The site on SoxZ, a carrier protein of thiosulfate oxidation from Hydrogenimonas, posed a mixed chemical problem: exposed hydrophobic side chains lay on β-strands, among lysines, arginines and polar loops. A partner had to cover the oily surface while accommodating its charged surroundings.

Target: MGKKFRAGVKILDKNYKVGDVVKIQTIIIHRMDTGFAKDKSTGKRLPQFYVTNESIYYNDQLICDFELGVSASHNPKIKFPVKITGPGTIKVVFEDNRGNKQEKSIKVTPQ

Starting nanobody, the first baseline: QVQLVESGGGVVQTGDSLMLSCTVSGHTSGIEFLGWFRQTPRKQREFVAAIVNGFGLPIYGNSVKGRFTVSRDNAKNMVYLRMNSLKPEDTAVYFCAVGFDIGKDPEDPNNYDYWGQGTQVTVSS

Modelled complex:
Amino acid sequence: MGKKFRAGVKILDKNYKVGDVVKIQTIIIHRMDTGFAKDKSTGKRLPQFYVTNESIYYNDQLICDFELGVSASHNPKIKFPVKITGPGTIKVVFEDNRGNKQEKSIKVTPQ
Amino acid sequence: QVQLVESGGGVVQTGDSLMLSCTVSGHTSGIEFLGWFRQTPRKQREFVAAIVNGFGLPIYGNSVKGRFTVSRDNAKNMVYLRMNSLKPEDTAVYFCAVGFDIGKDPEDPNNYDYWGQGTQVTVSS
């Protein structure tokens, strides 16, 4: 019953064609706890809780894998280029250090 | 400077729906979060909902999840909060707010830079 839609992906370019390189922007709403903050009520350090990987698939083929460090800010937002090779789907998969995965897809519809 | 003006508050009955509006004007470039908070007397502001600017990605507080919907009309610079299945505990002053730092927690009111004056919502039985 979780929030499967806490991730976003968009193609920044409009009216792109096969062969174009477009900019993809992704976001995941995630606290990215570093392990240095303390719980105010207990005084104990909050455990690390962060996105470790953002994997990008184009028509089920892995095209990029971003490794994120524990020091990344809240709500990591990443922009990167992708060459359009045809119609299909770009899928982003986020994985955190507790084994949770979230994914989001966007259609690729070249002119 | 960003100016925020809420409207649409009023007195309604348990089970009713109500839509709040927020007009956002001024220097709006760079806004990352558009949020709704609520406050009752003697309590801290409670997070209600937010939308991630540019993605249209909604975030909801646990007490309103499934009942409230946040949305944005970019052409009119409006943010909306549709509140369904209202309960007496939803009675509060509702504020819209904007935050400029995507790297901050959108549920924390301290991370919002500009606030409206609020609109009262009262839900009676």
């Amino acid at each position: 019953m979780g929030k499967k839609f806490r991730a976003g992906v968009k193609i920044l370019d409009k009216n792109y064609k096969v062969g174009d390189v477009v900019k993809i922007q992704t976001i995941i709403i995630h606290r990215m706890d570093t392990g240095f903050a303390k719980d105010k009520s207990t005084g104990k350090r909050l455990p690390q809780f962060y996105v470790t990987n953002e994997s990008i698939y184009y028509n089920d083929q892995l095209i990029c894998d971003f490794e994120l460090g524990v020091s990344a800010s809240h709500n990591p937002k990443i922009k990167f280029p992708v060459k359009i090779t045809g119609p299909g789907t770009i899928k982003v998969v986020f994985e955190d250090n507790r084994g949770n995965k979230q994914e989001k897809s966007i259609k690729v519809t070249p002119q | 400077q960003v100016q925020l003006v809420e409207s649409g508050g009023g007195v309604v009955q348990t089970g009713d729906s109500l839509m709040l509006s927020c007009t956002v004007s001024g220097h709006t470039s760079g806004i990352e979060f558009l949020g709704w908070f609520r406050q009752t007397p003697r309590k801290q502001r409670e997070f209600v909902a937010a939308i991630v600017n540019g993605f249209g990605l909604p975030i909801y507080g646990n007490s309103v999840k499934g009942r409230f919907t946040v949305s944005r009309d970019n052409a009119k610079n409006m943010v909306y909060l549709r509140m369904n299945s209202l309960k007496p505990e939803d009675t509060a002053v509702y504020f819209c707010a904007v935050g400029f730092d995507i790297g901050k927690d959108p549920e924390d009111p301290n991370n919002y830079d500009y606030w409206g004056q609020g609109t009262q919502v009262t839900v009676s039985s």

All structures were predicted, and the binding outcomes were computed from their interfaces rather than measured. Numbering is sequential along each chain. Mutated residues always belong to the nanobody, and the residues they touched to the target.

## Design 1

I102S and G103R changed CDR3, where Ile102 lay against target Ile27 and hydrogen-bonded through its backbone to Asn75, and Gly103 paired backbones with His74. With both, predicted binding came out about equal to the baseline, which was retained. Ser102 kept the hydrogen bond, and Arg103 met Ser73, perhaps offsetting the lost Ile27 contact.

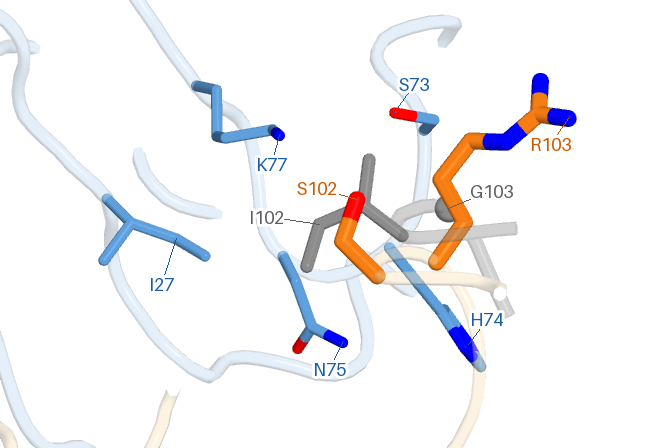
I102S and G103R near Ile27, Ser73 and Asn75, with old side chains gray, new ones orange and target residues blue. Throughout, dashed lines are the polar contacts of just the one model drawn; the text goes by what most predictions agree on, which may be fewer bonds.

## Design 2

F33I, F55W, I102F and G103T altered the same pair, plus Phe33, which grazed Asn75, and CDR2's Phe55, which nestled among target Gly8, Lys10, Gln25, Thr26, Ile27 and Lys77. Per the model, they probably lowered affinity greatly. No reliable pose emerged; tryptophan may have been too bulky.

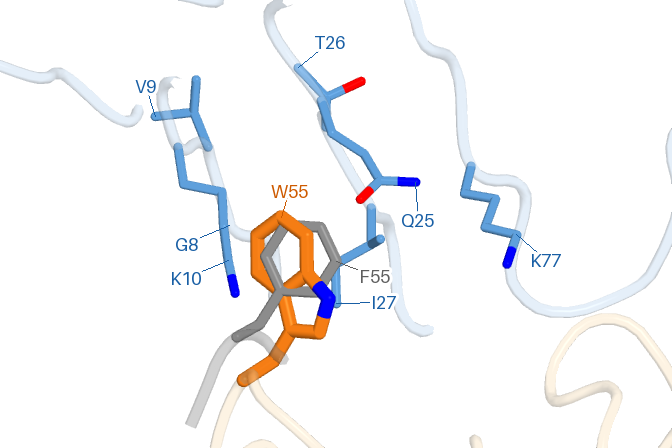
F55W near target Gly8, Lys10 and Ile27.

## Design 3

F55Y and G103M replaced the ring on the strands and the glycine bonded to His74. This form was predicted to perform far worse than the baseline. Its placement was uncertain, possibly because tyrosine's hydroxyl was costly to bury.

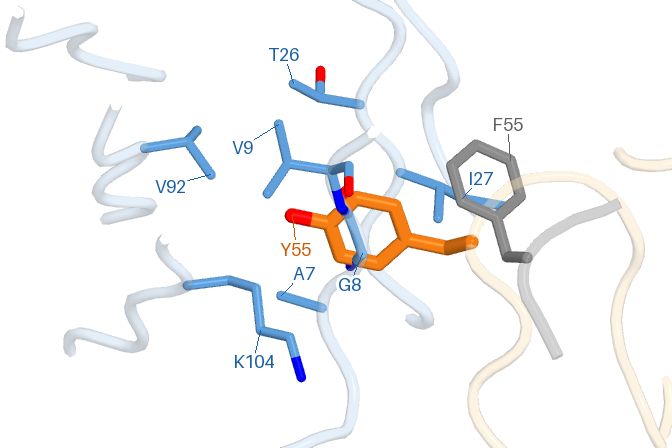
F55Y overlaid on the earlier pose, near target Gly8 and Ile27.

## Design 4

F55H, L57M, I102L and G103A revisited three positions and added Leu57, which touched Arg6 and Ala7. Placed in the baseline, they shifted modelled binding very unfavorably. No dependable complex formed; histidine was perhaps too polar for the strand surface.

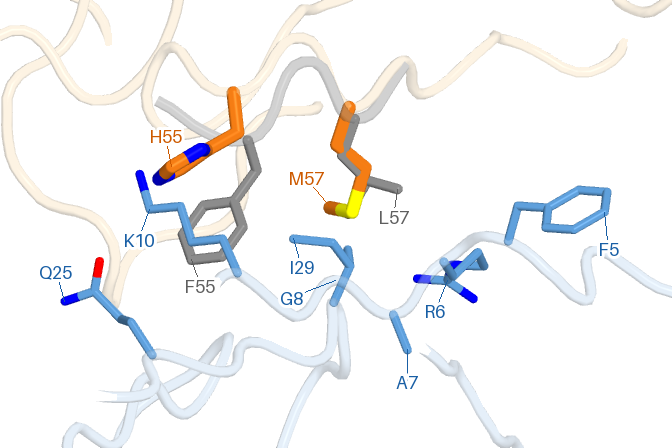
F55H and L57M overlaid on the earlier pose, near target Arg6 and Lys10.

## Design 5

G103S and K104R replaced residues whose backbones bonded to His74 and Asn75, respectively. Computed binding came out level with the baseline, which stayed. Ser103 only brushed the target loop, while Arg104 kept its bond, as expected of a main-chain interaction.

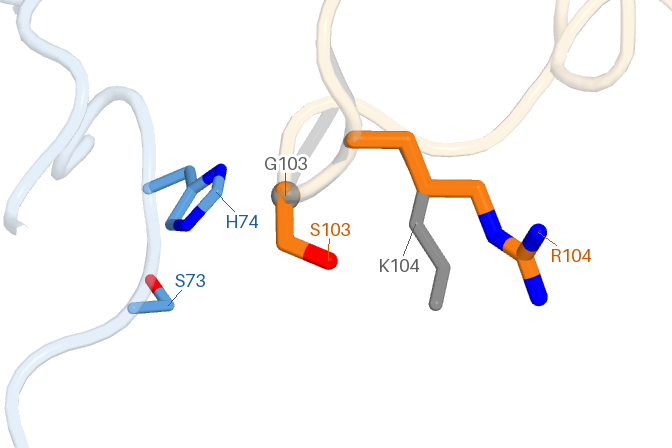
G103S and K104R near target Ser73 and His74.

## Design 6

I59D and I102N put polar groups where isoleucines had covered target Ile29 and Ile27. According to the model, affinity probably fell steeply. The pose was unresolved; aspartate beside Ile29 may have shed water without compensation.

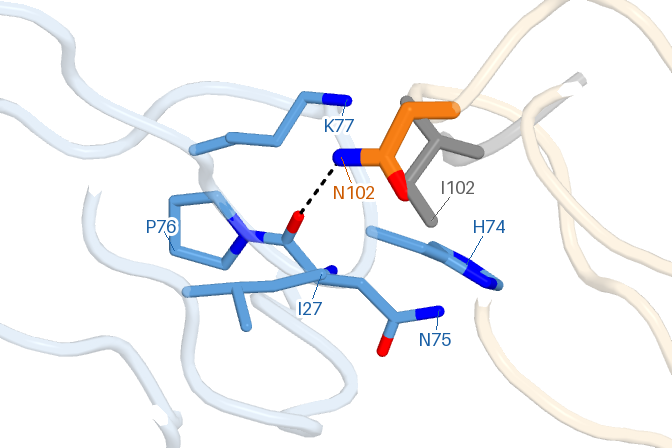
I102N near target Ile27 and Asn75.

## Design 7

P58E and G99I, at positions lacking steady contacts, joined I102S and G103R, opposite Ile27, His74 and Asn75. This form performed better in prediction and became the baseline.

The Glu58 backbone bonded to target Arg6, while Ser102 and Arg103 behaved as in Design 1. Nanobody Phe33 gained Ile29, Leu57 gained Gly8, and Phe55 exchanged Lys77 for Val9. Since I102S and G103R had been neutral together, P58E or G99I probably contributed, perhaps by reseating the loops.

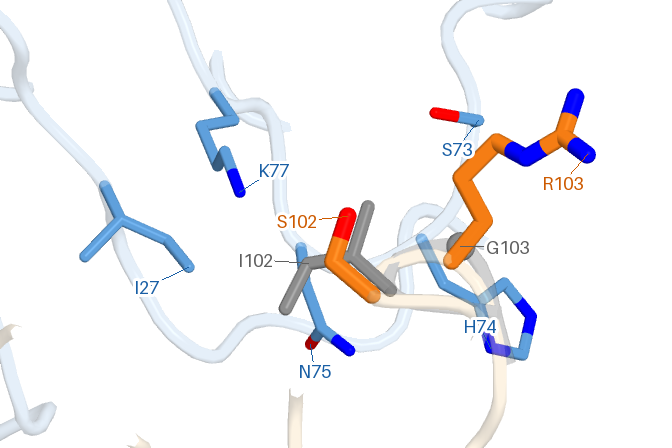
I102S and G103R near target Ser73 and Asn75.

## Design 8

E32M and F55L replaced CDR1's salt-bridge partner for Lys77 and the ring on the strands. In the new baseline, they shifted predicted binding sharply downward. No convincing pose remained, plausibly because methionine lacked the charge and leucine the flat face.

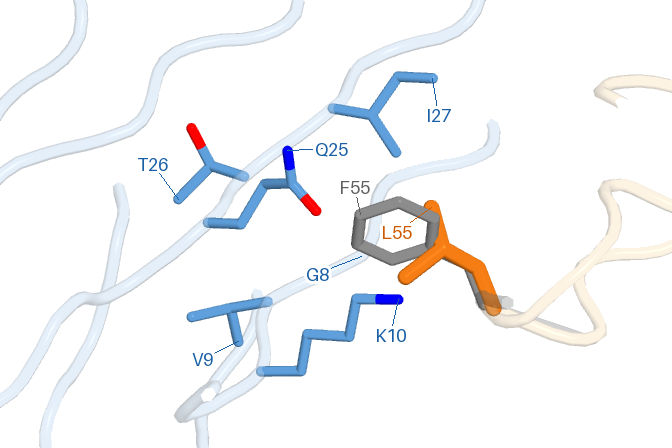
F55L overlaid on the earlier pose, near target Val9 and Ile27.

## Design 9

F33P, L57E, S102T and K104H changed residues touching Ile29, the Arg6–Gly8 stretch and, for the latter two, Asn75. Modelled binding came out much weaker than for the baseline. No clear pose was found; proline may have distorted CDR1, or glutamate spoiled leucine's packing.

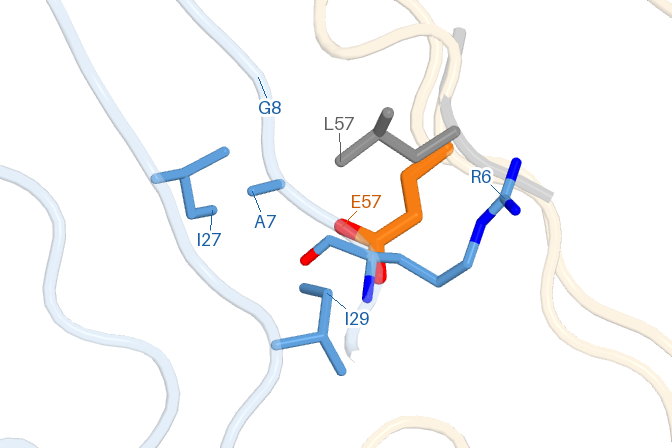
L57E overlaid on the earlier pose, near target Arg6 and Ala7.

## Design 10

V52F enlarged a valine resting on Ile29, and F55N exchanged the strand-covering ring for an amide. Per the model, the pair probably reduced affinity severely. The complex was ill-defined, suggesting crowding at one position or lost hydrophobic surface at the other.

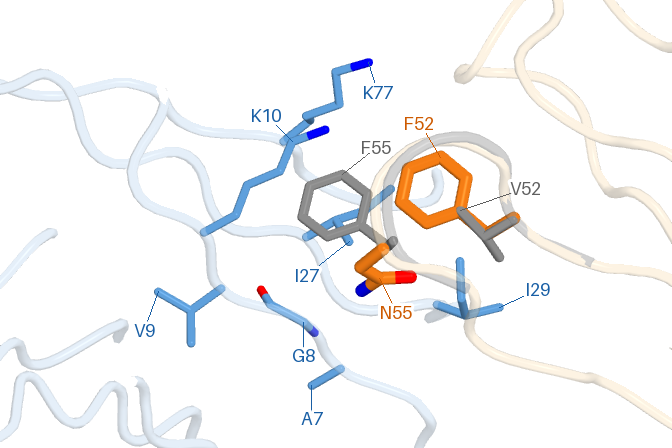
F55N and V52F overlaid on the earlier pose, near target Ile27 and Ile29.

## Design 11

E32K reversed the charge facing Lys77, and I59A shortened a side chain touching Ile29. This form was computed to perform far worse than the baseline. It could not be placed reliably; charge repulsion and lost packing were both plausible causes.

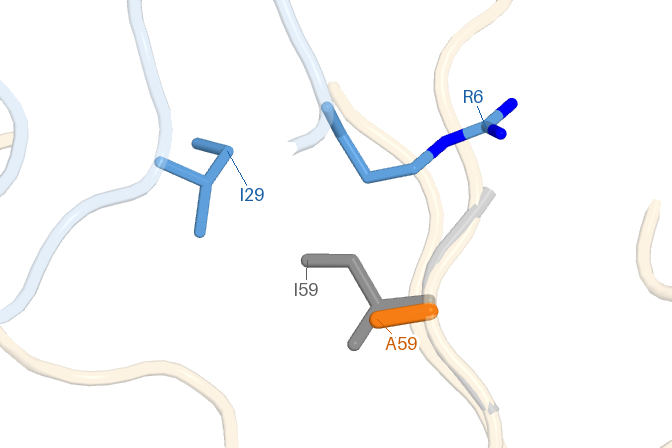
I59A overlaid on the earlier pose, near target Arg6 and Ile29.

## Design 12

F33L and S102E replaced the ring against Ile29 and the serine bonded to Asn75. Introduced into the baseline, they shifted predicted binding very unfavorably.

Glu102 kept the backbone bond and added a salt bridge to target Lys77, but nanobody Leu33 and Val52 both lost Ile29. An exposed ion pair apparently could not repay the loss of hydrophobic cover.

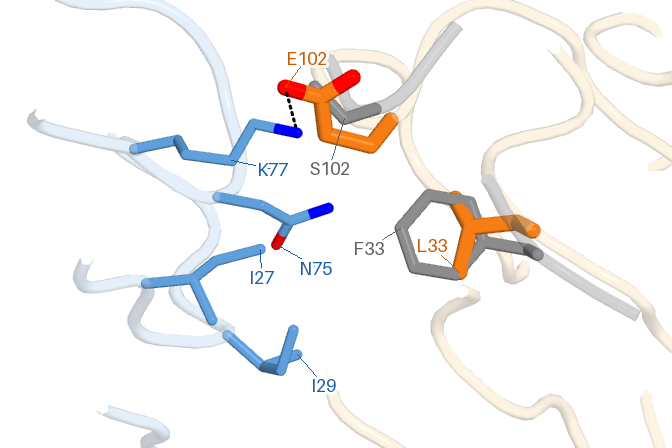
S102E and F33L near target Ile29 and Lys77.

## Design 13

G54L, F55Q, I59V and D105T changed, respectively, a glycine hydrogen-bonded to Lys10, the ring on the strands, an Ile29 contact and an aspartate grazing His74. Expected binding came out far below the baseline's. No trustworthy pose resulted; CDR2 may have needed glycine's flexibility, the ring, or both.

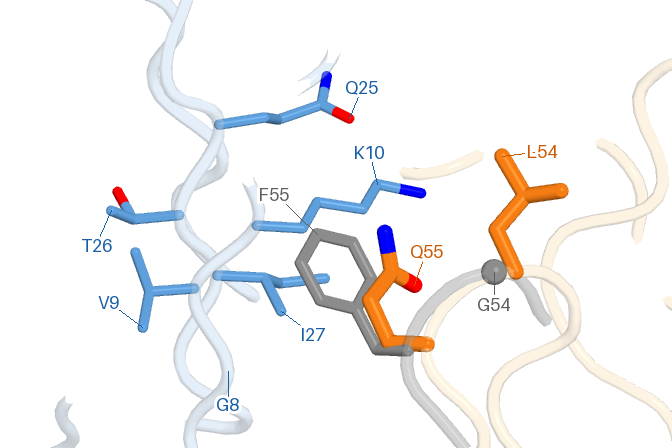
F55Q and G54L overlaid on the earlier pose, near target Lys10 and Gln25.

## Design 14

G54R, F55I, L57V and I59T rebuilt the CDR2 face spanning target Arg6–Lys10, Gln25–Ile27 and Ile29. By the model's estimate, they probably cut affinity drastically. The pose was doubtful, and three β-branched replacements perhaps covered the strands poorly.

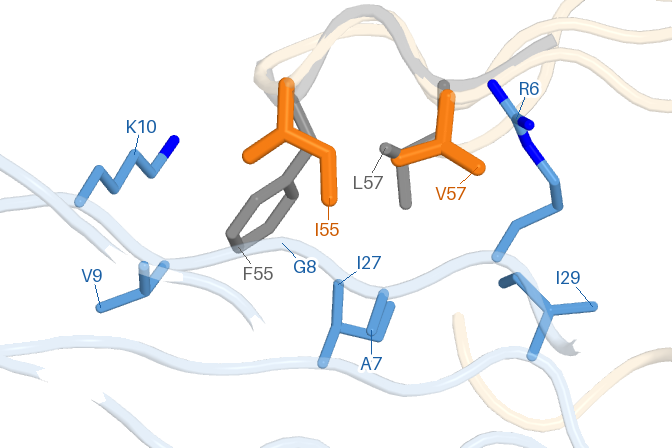
F55I and L57V overlaid on the earlier pose, near target Gly8 and Ile27.

## Design 15

E58P restored proline where the backbone had bonded to Arg6, and R103D reversed the charge beside Ser73. This form was predicted to perform worse than the baseline.

Asp103 touched Ser73 and His74 and bonded to the latter's backbone, but the Arg6 bond vanished, as did nanobody Leu57's contact with Gly8. Proline, rigid and lacking an amide hydrogen, was a likely cause, though it was not tested alone.

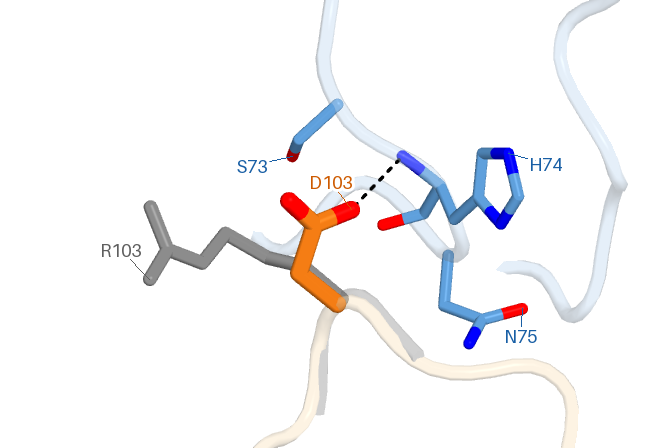
R103D near target Ser73 and His74.

## Design 16

E32R and F55Y altered the partner of Lys77 and the ring on the strands. In the baseline, they moved computed binding steeply downward. No settled pose appeared; like charges or a buried hydroxyl could have been responsible.

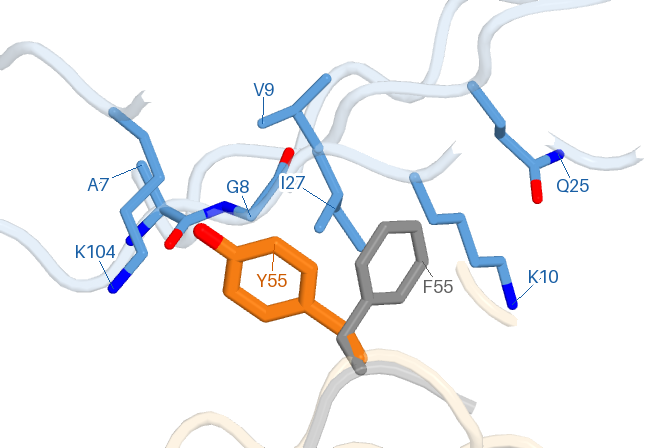
F55Y overlaid on the earlier pose, near target Val9 and Ile27.

## Design 17

D105R and P106L replaced CDR3 residues that only skimmed His74 and Asn75. Predicted binding came out stronger than for the baseline, and both mutations were kept.

Arg105 lay against His74, and Leu106 reached Ile29. The added packing apparently outweighed any repulsion between Arg105 and nearby target Arg31, although neither mutation's share was isolated.

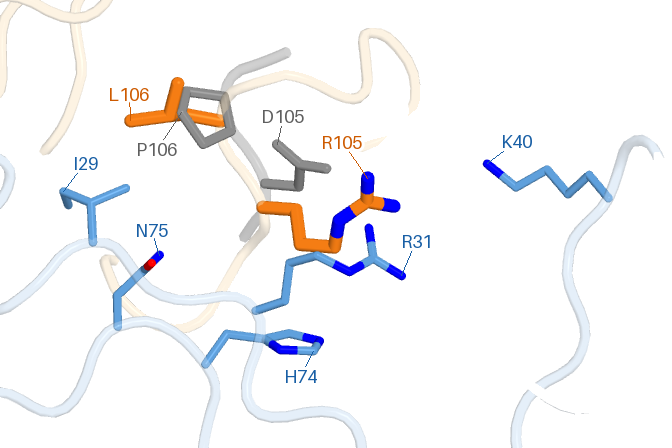
D105R and P106L near target Ile29, Arg31 and His74.

## Design 18

G54L, F55Y, I59P and S102F changed residues contacting Lys10, the strand surface, Ile29 and Asn75, respectively. Per the model, they probably lowered affinity greatly. No secure pose emerged, perhaps because losing glycine and adding proline strained CDR2.

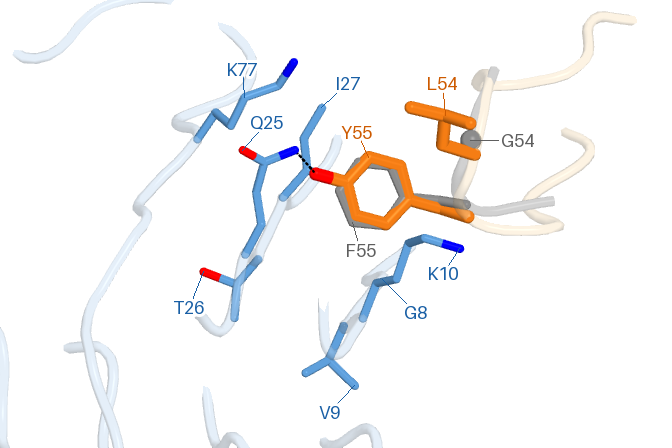
F55Y and G54L near target Lys10 and Ile27.

## What the site favored

Design 17 was the best overall, carrying P58E, G99I, I102S, G103R, D105R and P106L. It was predicted to bind far better than the start, with moderate confidence in its interface.

Final sequence: QVQLVESGGGVVQTGDSLMLSCTVSGHTSGIEFLGWFRQTPRKQREFVAAIVNGFGLEIYGNSVKGRFTVSRDNAKNMVYLRMNSLKPEDTAVYFCAVIFDSRKRLEDPNNYDYWGQGTQVTVSS

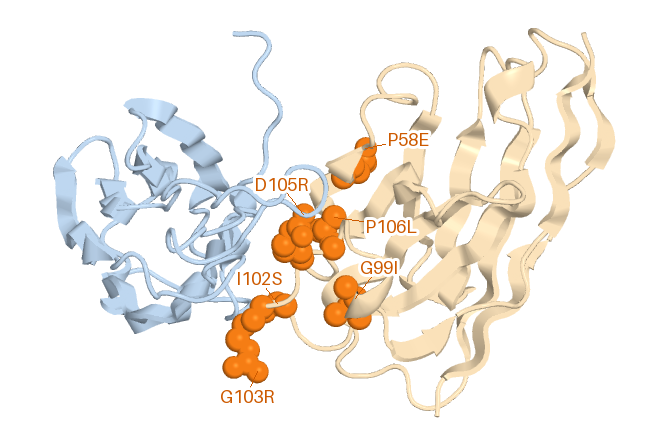
The final complex, with the target pale blue, the nanobody pale orange and mutated side chains as orange spheres.

The predictions favored hydrophobic cover from the nanobody: Phe55 on the strands, Leu57 along target Arg6–Gly8, and Phe33, Val52, Ile59 and Leu106 around target Ile29. Every design replacing Phe55 fared far worse, although each carried other mutations.

At the margins, they favored an acid at nanobody position 32 opposite target Lys77, and backbone hydrogen bonds from Gly54 to Lys10 and from positions 102 and 104 to Asn75. Serine sufficed at 102, while 103 and 104 tolerated some variation. Glutamate appeared preferable to proline at 58, although its Arg6 bond was not among the final contacts. The changes to avoid, by these predictions, were altering the Phe55 ring, removing the acid at 32, and trading cover on target Ile29 for a peripheral salt bridge.